Engineer: How does a small helical binder grip a surface where charged side chains sit among exposed hydrophobic ones, many of them on loops? That is the problem posed by this site on a periplasmic binding protein domain-containing protein from Hahella.

The target sequence is: MSSEVSAEGKVFVIAGKNINDINFINAWNGCREEAEKYGDTCMHIGEPDHPHFRIQDSVISRVLEKPIQGIAVSVTNSEYLAQNSLREAYDKNIPVVTFDSDLDLEHQYLRKGYIGPDNLEFGRALAREAQRYQPEGGNICLMSGAVFDPNLNKRILGVRRELSGNENLDRDQKLDGQNGWKEPVRCPWYNWDNYETSLQQMWEAIYRAEIDVFVSVGAWPVTNPELYMDVISPARQLFLESKEKTIIVGIGTPTEDQMSLLQKQYLHAYVIIDFTEMGRLVYHRLKSLSEGGDIPEWTRTSNRVLRWDDY

The starting minibinder, 73 residues long, is: GREITRENFLKYFNILLNMASEYIYRNPDSPYKAEMLRLQDRQMEIKRAGGGTEEAFRQLDEIKERIERIERA

The predicted pose of the binder on its target:
């Protein structure tokens, strides 16, 4: 048989929000494992420190100078990327998909499809866990990363819509008594993807503000489980014996140490997204595009819930 | 007395990027939006030049002063 003279394999790129974030490493691993089966390559790009949408944009622009066959982006700022690096990709006819965090509707013409969860429903899932542990409502403090991220903003909206029962609530309309739920003036907290800041903000929310429920729409506070435990340990009685405090965290696949936090009852529940699965799907969607195929507008992934009372 | 290191430069750099970004987020129609973006451009240039020197910190101080003046305007 004539060995098919294969051109060098195709090169696809994963552009997450932070190259050191385990979630985006897992997405890259999922992409890479699939790509290897077909002789292709998935590159993981980013700078190792200080995530910011201008840094993501710069890193994307640089990789667009290389002969890549497609790129998947977890969007940090829809307008900025659409005016800059993703415009550049569009002009170069380099296929773009989004994963985890999509472009805003008016910019979605710049990408071929979205791979990931329903982030509004993810926020609703976080809210339902808060309701489970505080059925009468209470003071709730939300934590998010940066202010422009579409996925995070949809999660905040999902929490607010679920707890208020108002499907027309805007993202910027805070809870102020609906169904017993109120957001204090100092919340939500935006940690700008800084893990130390997230712990300082959580400390303030737990010990200084009158907060009954803390909901982090991402994993920042539990990224270093030992430091998380140091923050929570003085208040642990309030979670276990008094049932005065509830902590819910959105996360990727928990590490063993992050699972230990749940199993040892340092928080009540995780709502989980499988980033490795997203990465595998990203590969196949980019591969299809590179071969001239079409892809679905939305390749939906699911989420799941793990609760401390399951152990 | 702050310690002039690359680690402390990057912390300071990140704080200033976030300050300007938060201003733009909260004030989308501000006449200073374009200037805030240009200040971020200057920050990116300082980082590309290496950062972590007395000169890099002095340039960040200048940018910080400008951001704070805009915030008070």
């Amino acid at each position: 048989m004539s060995s098919e003279v294969s051109a060098e394999g195709k090169v696809f790129v994963i552009a997450g929000k932070n190259i050191n974030d385990i979630n985006f490493i897992n997405a890259w691993n999922g992409c890479r494992e699939e790509a290897e089966k077909y002789g292709d390559t998935c590159m993981h790009i980013g700078e190792p420190d200080h995530p910011h949408f201008r840094i993501q944009d710069s890193v994307i622009s640089r990789v667009l100078e290389k002969p890549i066959q497609g790129i998947a982006v977890s969007v940090t700022n829809s307008e900025y990327l659409a005016q800059n690096s993703l415009r550049e990709a569009y002009d170069k006819n380099i296929p773009v998909v989004t994963f985890d965090s999509d472009l805003d509707l008016e910019h979605q013409y710049l990408r071929k499809g979205y791979i990931g969860p329903d982030n509004l429903e993810f926020g609703r899932a976080l809210a339902r866990e808060a309701q489970r542990y505080q059925p009468e409502g209470g003071n709730i403090c939300l934590m998010s990363g940066a202010v422009f991220d579409p996925n995070l903003n949809k999660r905040i909206l999902g929490v607010r819509r679920e707890l208020s029962g108002n499907e027309n609530l805007d993202r910027d309309q805070k809870l102020d008594g609906q169904n017993g739920w109120k957001e204090p003036v100092r919340c939500p907290w935006y940690n700008w993807d800084n893990y130390e800041t997230s712990l300082q903000q959580m400390w303030e929310a737990i010990y200084r503000a009158e907060i009954d429920v803390f909901v982090s729409v991402g994993a920042w506070p539990v990224t270093n489980p030992e430091l998380y435990m140091d923050v929570i340990s003085p208040a642990r009685q309030l979670f276990l014996e008094s049932k005065e405090k509830t902590i819910i965290v959105g996360i990727g696949t928990p590490t063993e140490d992050q699972m230990s936090l749940l199993q040892k009852q340092y928080l009540h529940a995780y709502v989980i997204i499988d980033f490795t699965e997203m990465g595998r799907l990203v590969y196949h969607r980019l591969k299809s595009l590179s071969e001239g195929g079409d892809i679905p507008e939305w390749t939906r992934t699911s989420n799941r819930v793990l609760r401390w009372d399951d152990y | 007395g702050r310690e002039i290191t690359r680690e402390n430069f990057l912390k300071y750099f990140n704080i200033l990027l976030n300050m300007a970004s938060e201003y733009i987020y909260r004030n989308p129609d501000s006449p200073y939006k374009a200037e805030m973006l240009r200040l971020q451009d200057r920050q990116m240039e300082i980082k590309r030049a290496g950062g972590g020197t007395e000169e890099a910190f002095r340039q960040l101080d200048e940018i910080k002063e400008r951001i704070e003046r805009i915030e008070r305007a």

Analyst: It has to accommodate the charges while covering the nonpolar patches. All structures and outcomes here are computed, with binding changes judged by how a structure predictor scores the interface rather than by experiment. Each design is compared with the best so far, the reference.

Engineer: What does p.Met44Thr do in the binder's second helix?

Analyst: It is inferior by the score. Met44 rests against target Arg54, whereas the threonine design cannot be placed reliably. A short, branched side chain may lack the necessary reach and flexibility.

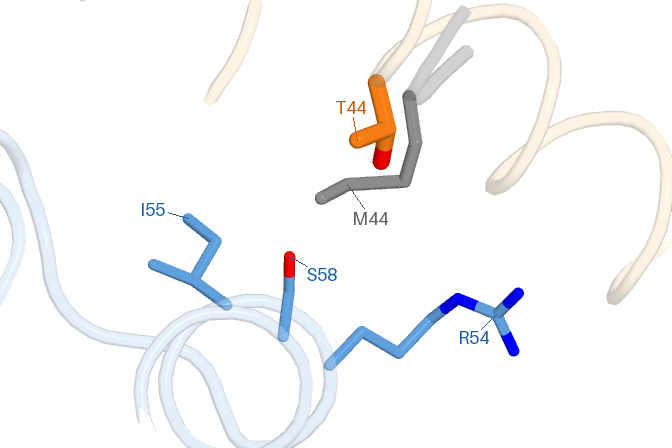
Replacement p.Met44Thr near target Arg54, Ile55 and Ser58, with the old side chain gray, the new one orange and target residues blue. Only one of the repeated predictions is pictured each time, with dashes for its possible hydrogen bonds; the text counts only contacts that most of the models share.

Engineer: And p.Arg6Tyr, in the first helix?

Analyst: The predicted effect is neutral. Neither side chain keeps a consistent contact with the target in this comparison, and Arg6 stays.

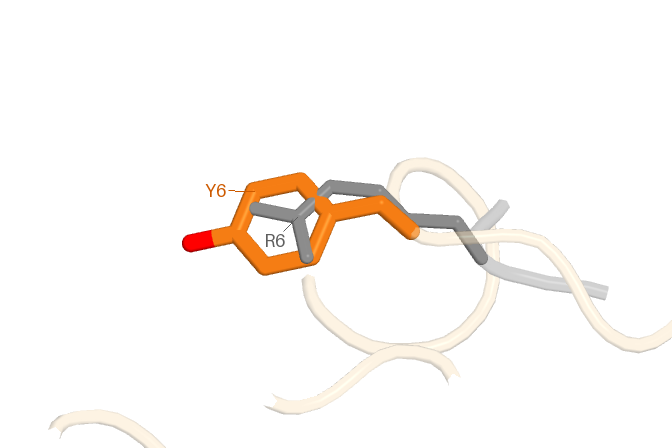
Replacement p.Arg6Tyr, with no target residue close enough to draw.

Engineer: What about p.Asn18Phe, further along that helix?

Analyst: It is expected to reduce affinity. Asn18 lies against target Trp192. Pairing aromatic rings sounds attractive, but the phenylalanine design has no dependable binding geometry, so crowding is only a possible explanation.

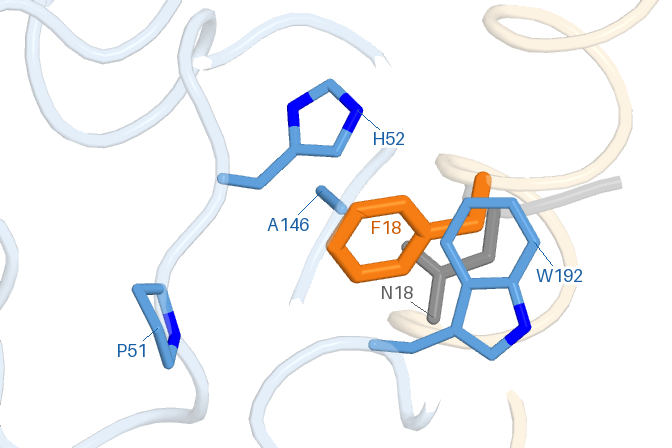
Replacement p.Asn18Phe near target Pro51, His52 and Trp192.

Engineer: How does p.Asp41Leu fare in the second helix?

Analyst: Its predicted effect is negative. Asp41 forms a salt bridge with target Arg54, which leucine cannot do. That loss is a plausible cause, although the new arrangement is uncertain.

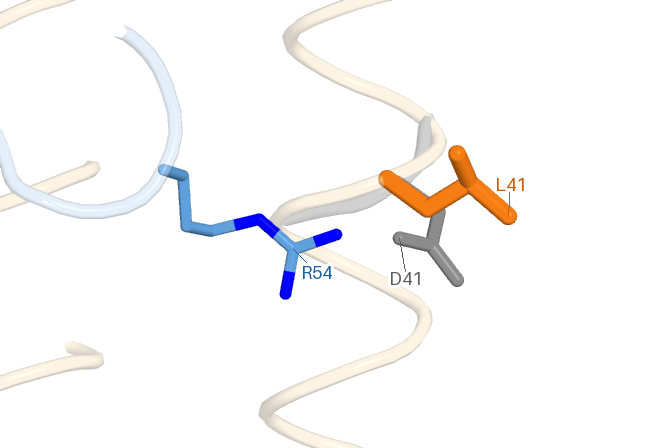
Replacement p.Asp41Leu, laid onto the earlier design's pose, beside target Arg54.

Engineer: What happens with p.Lys47Tyr, also in the second helix?

Analyst: This design is far superior by the score and becomes the reference. Binder Lys47 makes a salt bridge with target Glu47; tyrosine instead hydrogen-bonds to that glutamate and lies against it. Meanwhile, binder Arg6 gains a salt bridge to Glu47, and binder Leu10 meets target Pro48. The ring probably adds packing surface while the glutamate still has a charged partner.

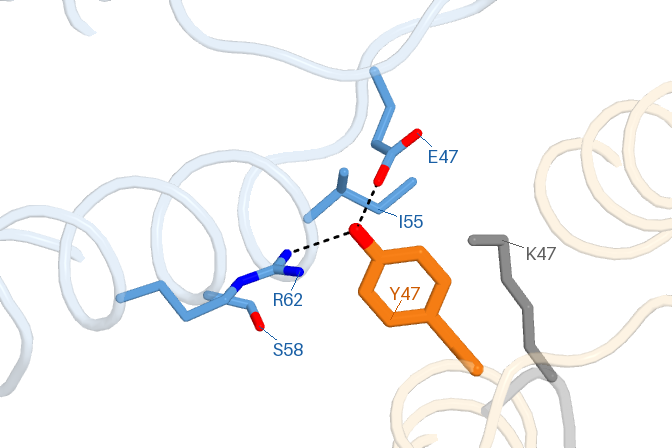
Replacement p.Lys47Tyr near target Glu47, Ile55, Ser58 and Arg62.

Engineer: And p.Gln40Lys, on the same helix?

Analyst: It is expected to reduce affinity sharply. Gln40 touches target Arg54 and hydrogen-bonds to it. With lysine, no trustworthy placement emerges, perhaps because the two positive charges repel.

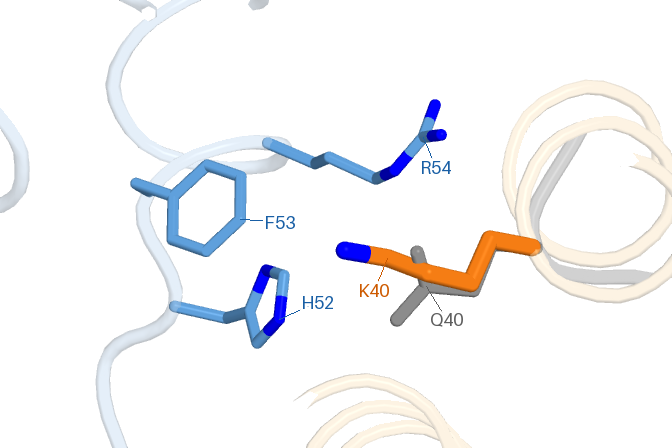
Replacement p.Gln40Lys, laid onto the earlier design's pose, near target His52, Phe53 and Arg54.

Engineer: Back in the first helix, what comes of p.Leu10Lys?

Analyst: The predicted effect is strongly negative. Leu10 sits against target Pro48, while lysine only grazes target Glu47, Pro48 and His50. Binder Arg6 also loses its salt bridge to Glu47. Nonpolar packing seems to hold this end of the helix against the loop.

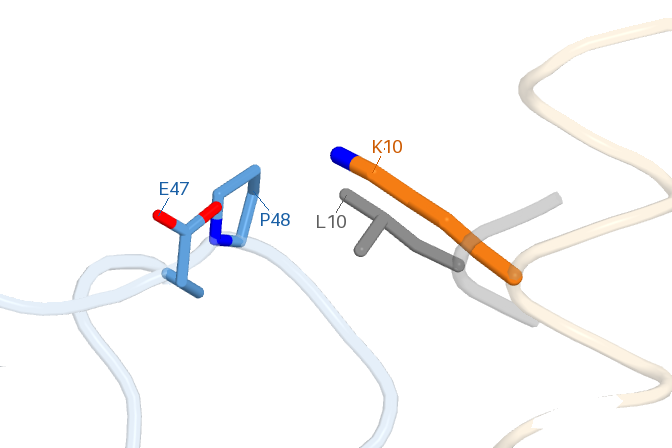
Replacement p.Leu10Lys beside target Glu47 and Pro48.

Engineer: Suppose that helix takes p.Glu7Arg and p.Asn14Tyr together?

Analyst: The pair is inferior by the score. Glu7 has no stable target contact, whereas arginine touches target Pro48 and forms a salt bridge with target Asp49. Asn14 meets target His50; tyrosine keeps that contact, adds target Pro48 and Ile55, and hydrogen-bonds to the Pro48 backbone. These gains don't explain the result, and neither replacement can be blamed alone.

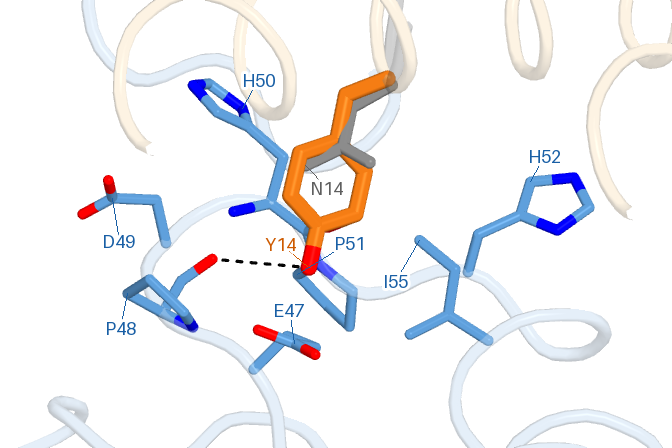
Replacement p.Asn14Tyr near target Pro48, Asp49, His50 and Ile55.

Engineer: What about p.Lys11Arg in the first helix with p.Gln40Asp in the second?

Analyst: Together they are expected to enhance affinity, and both enter the reference. Lys11 only brushes target Asp49, and arginine finds no lasting partner. Asp40 stays against target Arg54, exchanging glutamine's hydrogen bond for a salt bridge. Charge pairing would fit the earlier lysine result at position 40, but this design doesn't separate the two contributions.

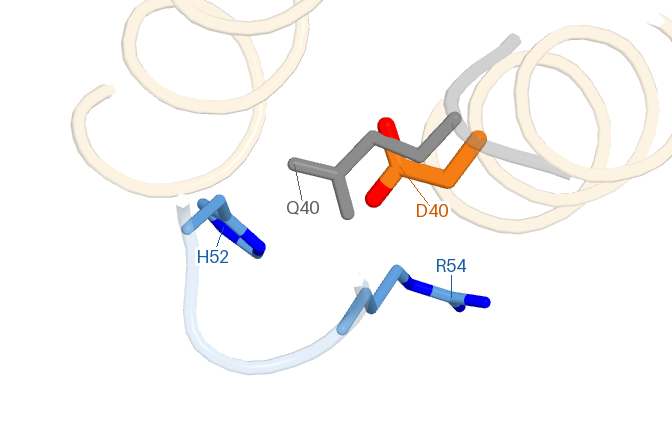
Replacement p.Gln40Asp beside target His52 and Arg54.

Engineer: How does p.Phe13Leu, in the first helix, compare?

Analyst: Its predicted effect is positive, so it joins the reference. Both side chains contact target Ile55, but with leucine, binder Met44 and Tyr47 reach Ile55 too. The smaller residue may let both helices close around it.

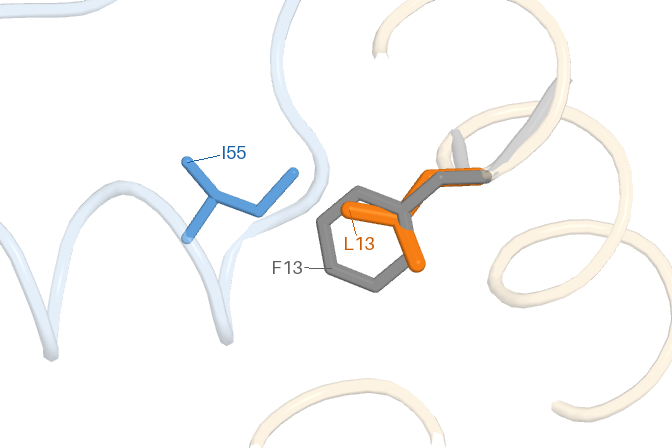
Replacement p.Phe13Leu beside target Ile55.

Engineer: And p.Met44Phe?

Analyst: By the score, it is far inferior. Met44 now covers target Arg54 and Ile55. Phenylalanine touches both plus target Ser58, but binder Asp40 loses its packing against Arg54, as does binder Tyr47 against target Glu47. The rigid ring may displace its neighbours.

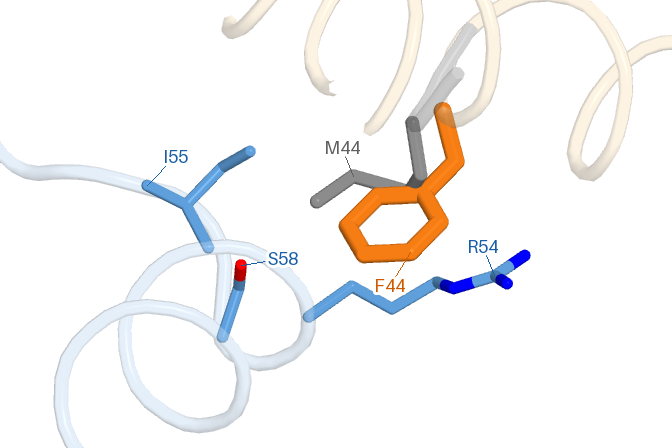
Replacement p.Met44Phe near target Arg54, Ile55 and Ser58.

Engineer: What does p.Glu22Asp do in the first helix?

Analyst: Expected affinity is about the same, so Glu22 stays. Either acid lies against target Trp192. Binder Ser21 loses contact with target Phe148, apparently at little cost.

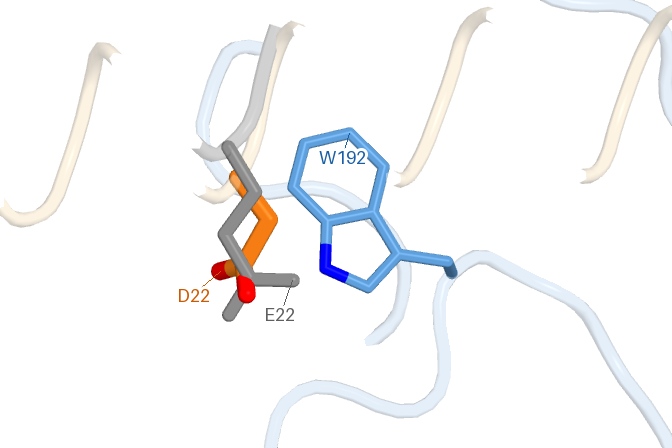
Replacement p.Glu22Asp beside target Trp192.

Engineer: What if p.Ser21Tyr, in the first helix, accompanies p.Met44Ile?

Analyst: The predicted effect is large and negative. Ser21 hydrogen-bonds to target His52 and touches target Phe148 and Trp192. Tyrosine spreads across target His52, Phe53, Arg54 and Phe148, giving up the hydrogen bond and Trp192. Ile44 keeps target Arg54 but loses Ile55. Binder Asn14 shifts from target Pro51 and the His52 backbone to His50, and binder Tyr47 gains target Ser58. Either replacement, or both, could be responsible.

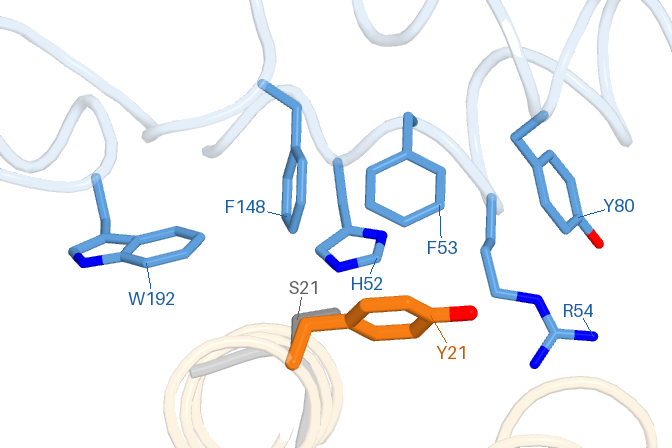
Replacement p.Ser21Tyr near target His52, Phe53, Arg54, Phe148 and Trp192.

Engineer: How about p.Glu7Asp?

Analyst: The designs are comparable by the score, and Glu7 remains. In the reference it sits near the like charge of target Asp49, while aspartate just skims target Pro48. Any repulsion relieved seems unimportant.

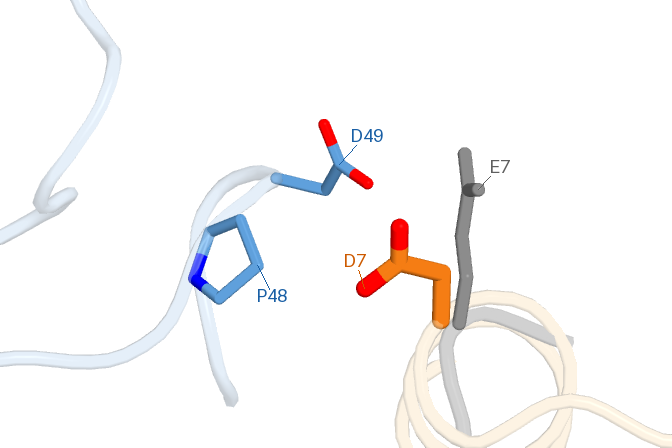
Replacement p.Glu7Asp near target Pro48 and Asp49.

Engineer: And p.Ser21Asp?

Analyst: Little change in affinity is expected, so Ser21 stays. On the target, aspartate keeps the His52 hydrogen bond and Phe148 contact, trades Trp192 for Phe53, and forms a salt bridge with Arg54. However, binder Asp41 loses its own bridge to that arginine. Binder Asn14 also moves its packing from target Pro51 to His50, and its hydrogen bonding from the His52 backbone to those of His50 and Pro51. Gains and losses may cancel.

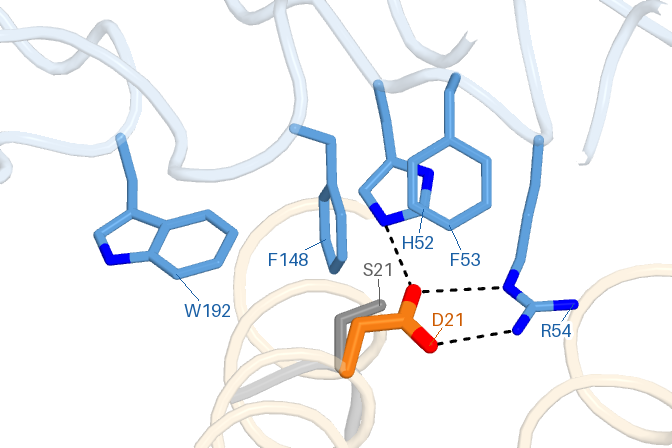
Replacement p.Ser21Asp near target His52, Phe53, Arg54, Phe148 and Trp192.

Engineer: Which design is best overall?

Analyst: The one carrying p.Lys11Arg, p.Phe13Leu, p.Gln40Asp and p.Lys47Tyr. It is far superior to the start by the score, and its interface is predicted with confidence.

Its sequence is: GREITRENFLRYLNILLNMASEYIYRNPDSPYKAEMLRLDDRQMEIYRAGGGTEEAFRQLDEIKERIERIERA

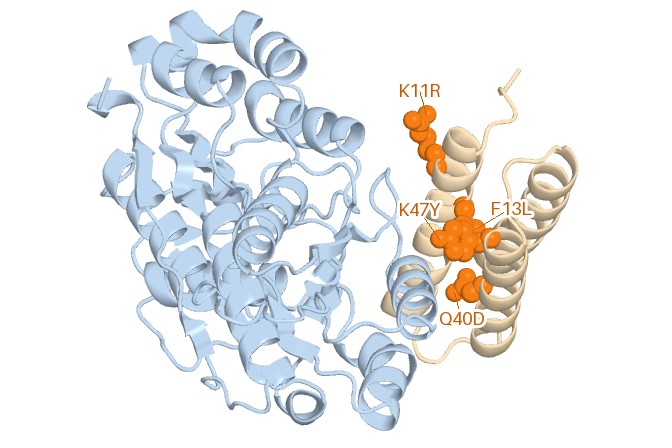
The whole final complex, with the target pale blue, the binder pale orange and side chains that differ from the start as orange spheres.

Engineer: So what does this target want from a binder?

Analyst: The predictions favor Tyr47 and Arg6 around target Glu47, with nonpolar Leu10 against target Pro48. They favor acids at binder positions 40 and 41 facing target Arg54, though Asp40 is assessed only alongside Arg11. Target Ile55 suits a cover of binder Leu13, Leu17, Tyr47 and flexible Met44. Small polar residues at binder positions 14, 18 and 21 fit the loops bearing target His52 and Trp192, while positions 7 and 22 accept either acid.

In the binder, the predictions disfavor lysine at 10 or 40, leucine at 41, threonine at 44, and phenylalanine at 18 or 44. Tyrosine at 14 or 21 is suspect, but only from paired replacements. An added contact is worth weighing against those it displaces.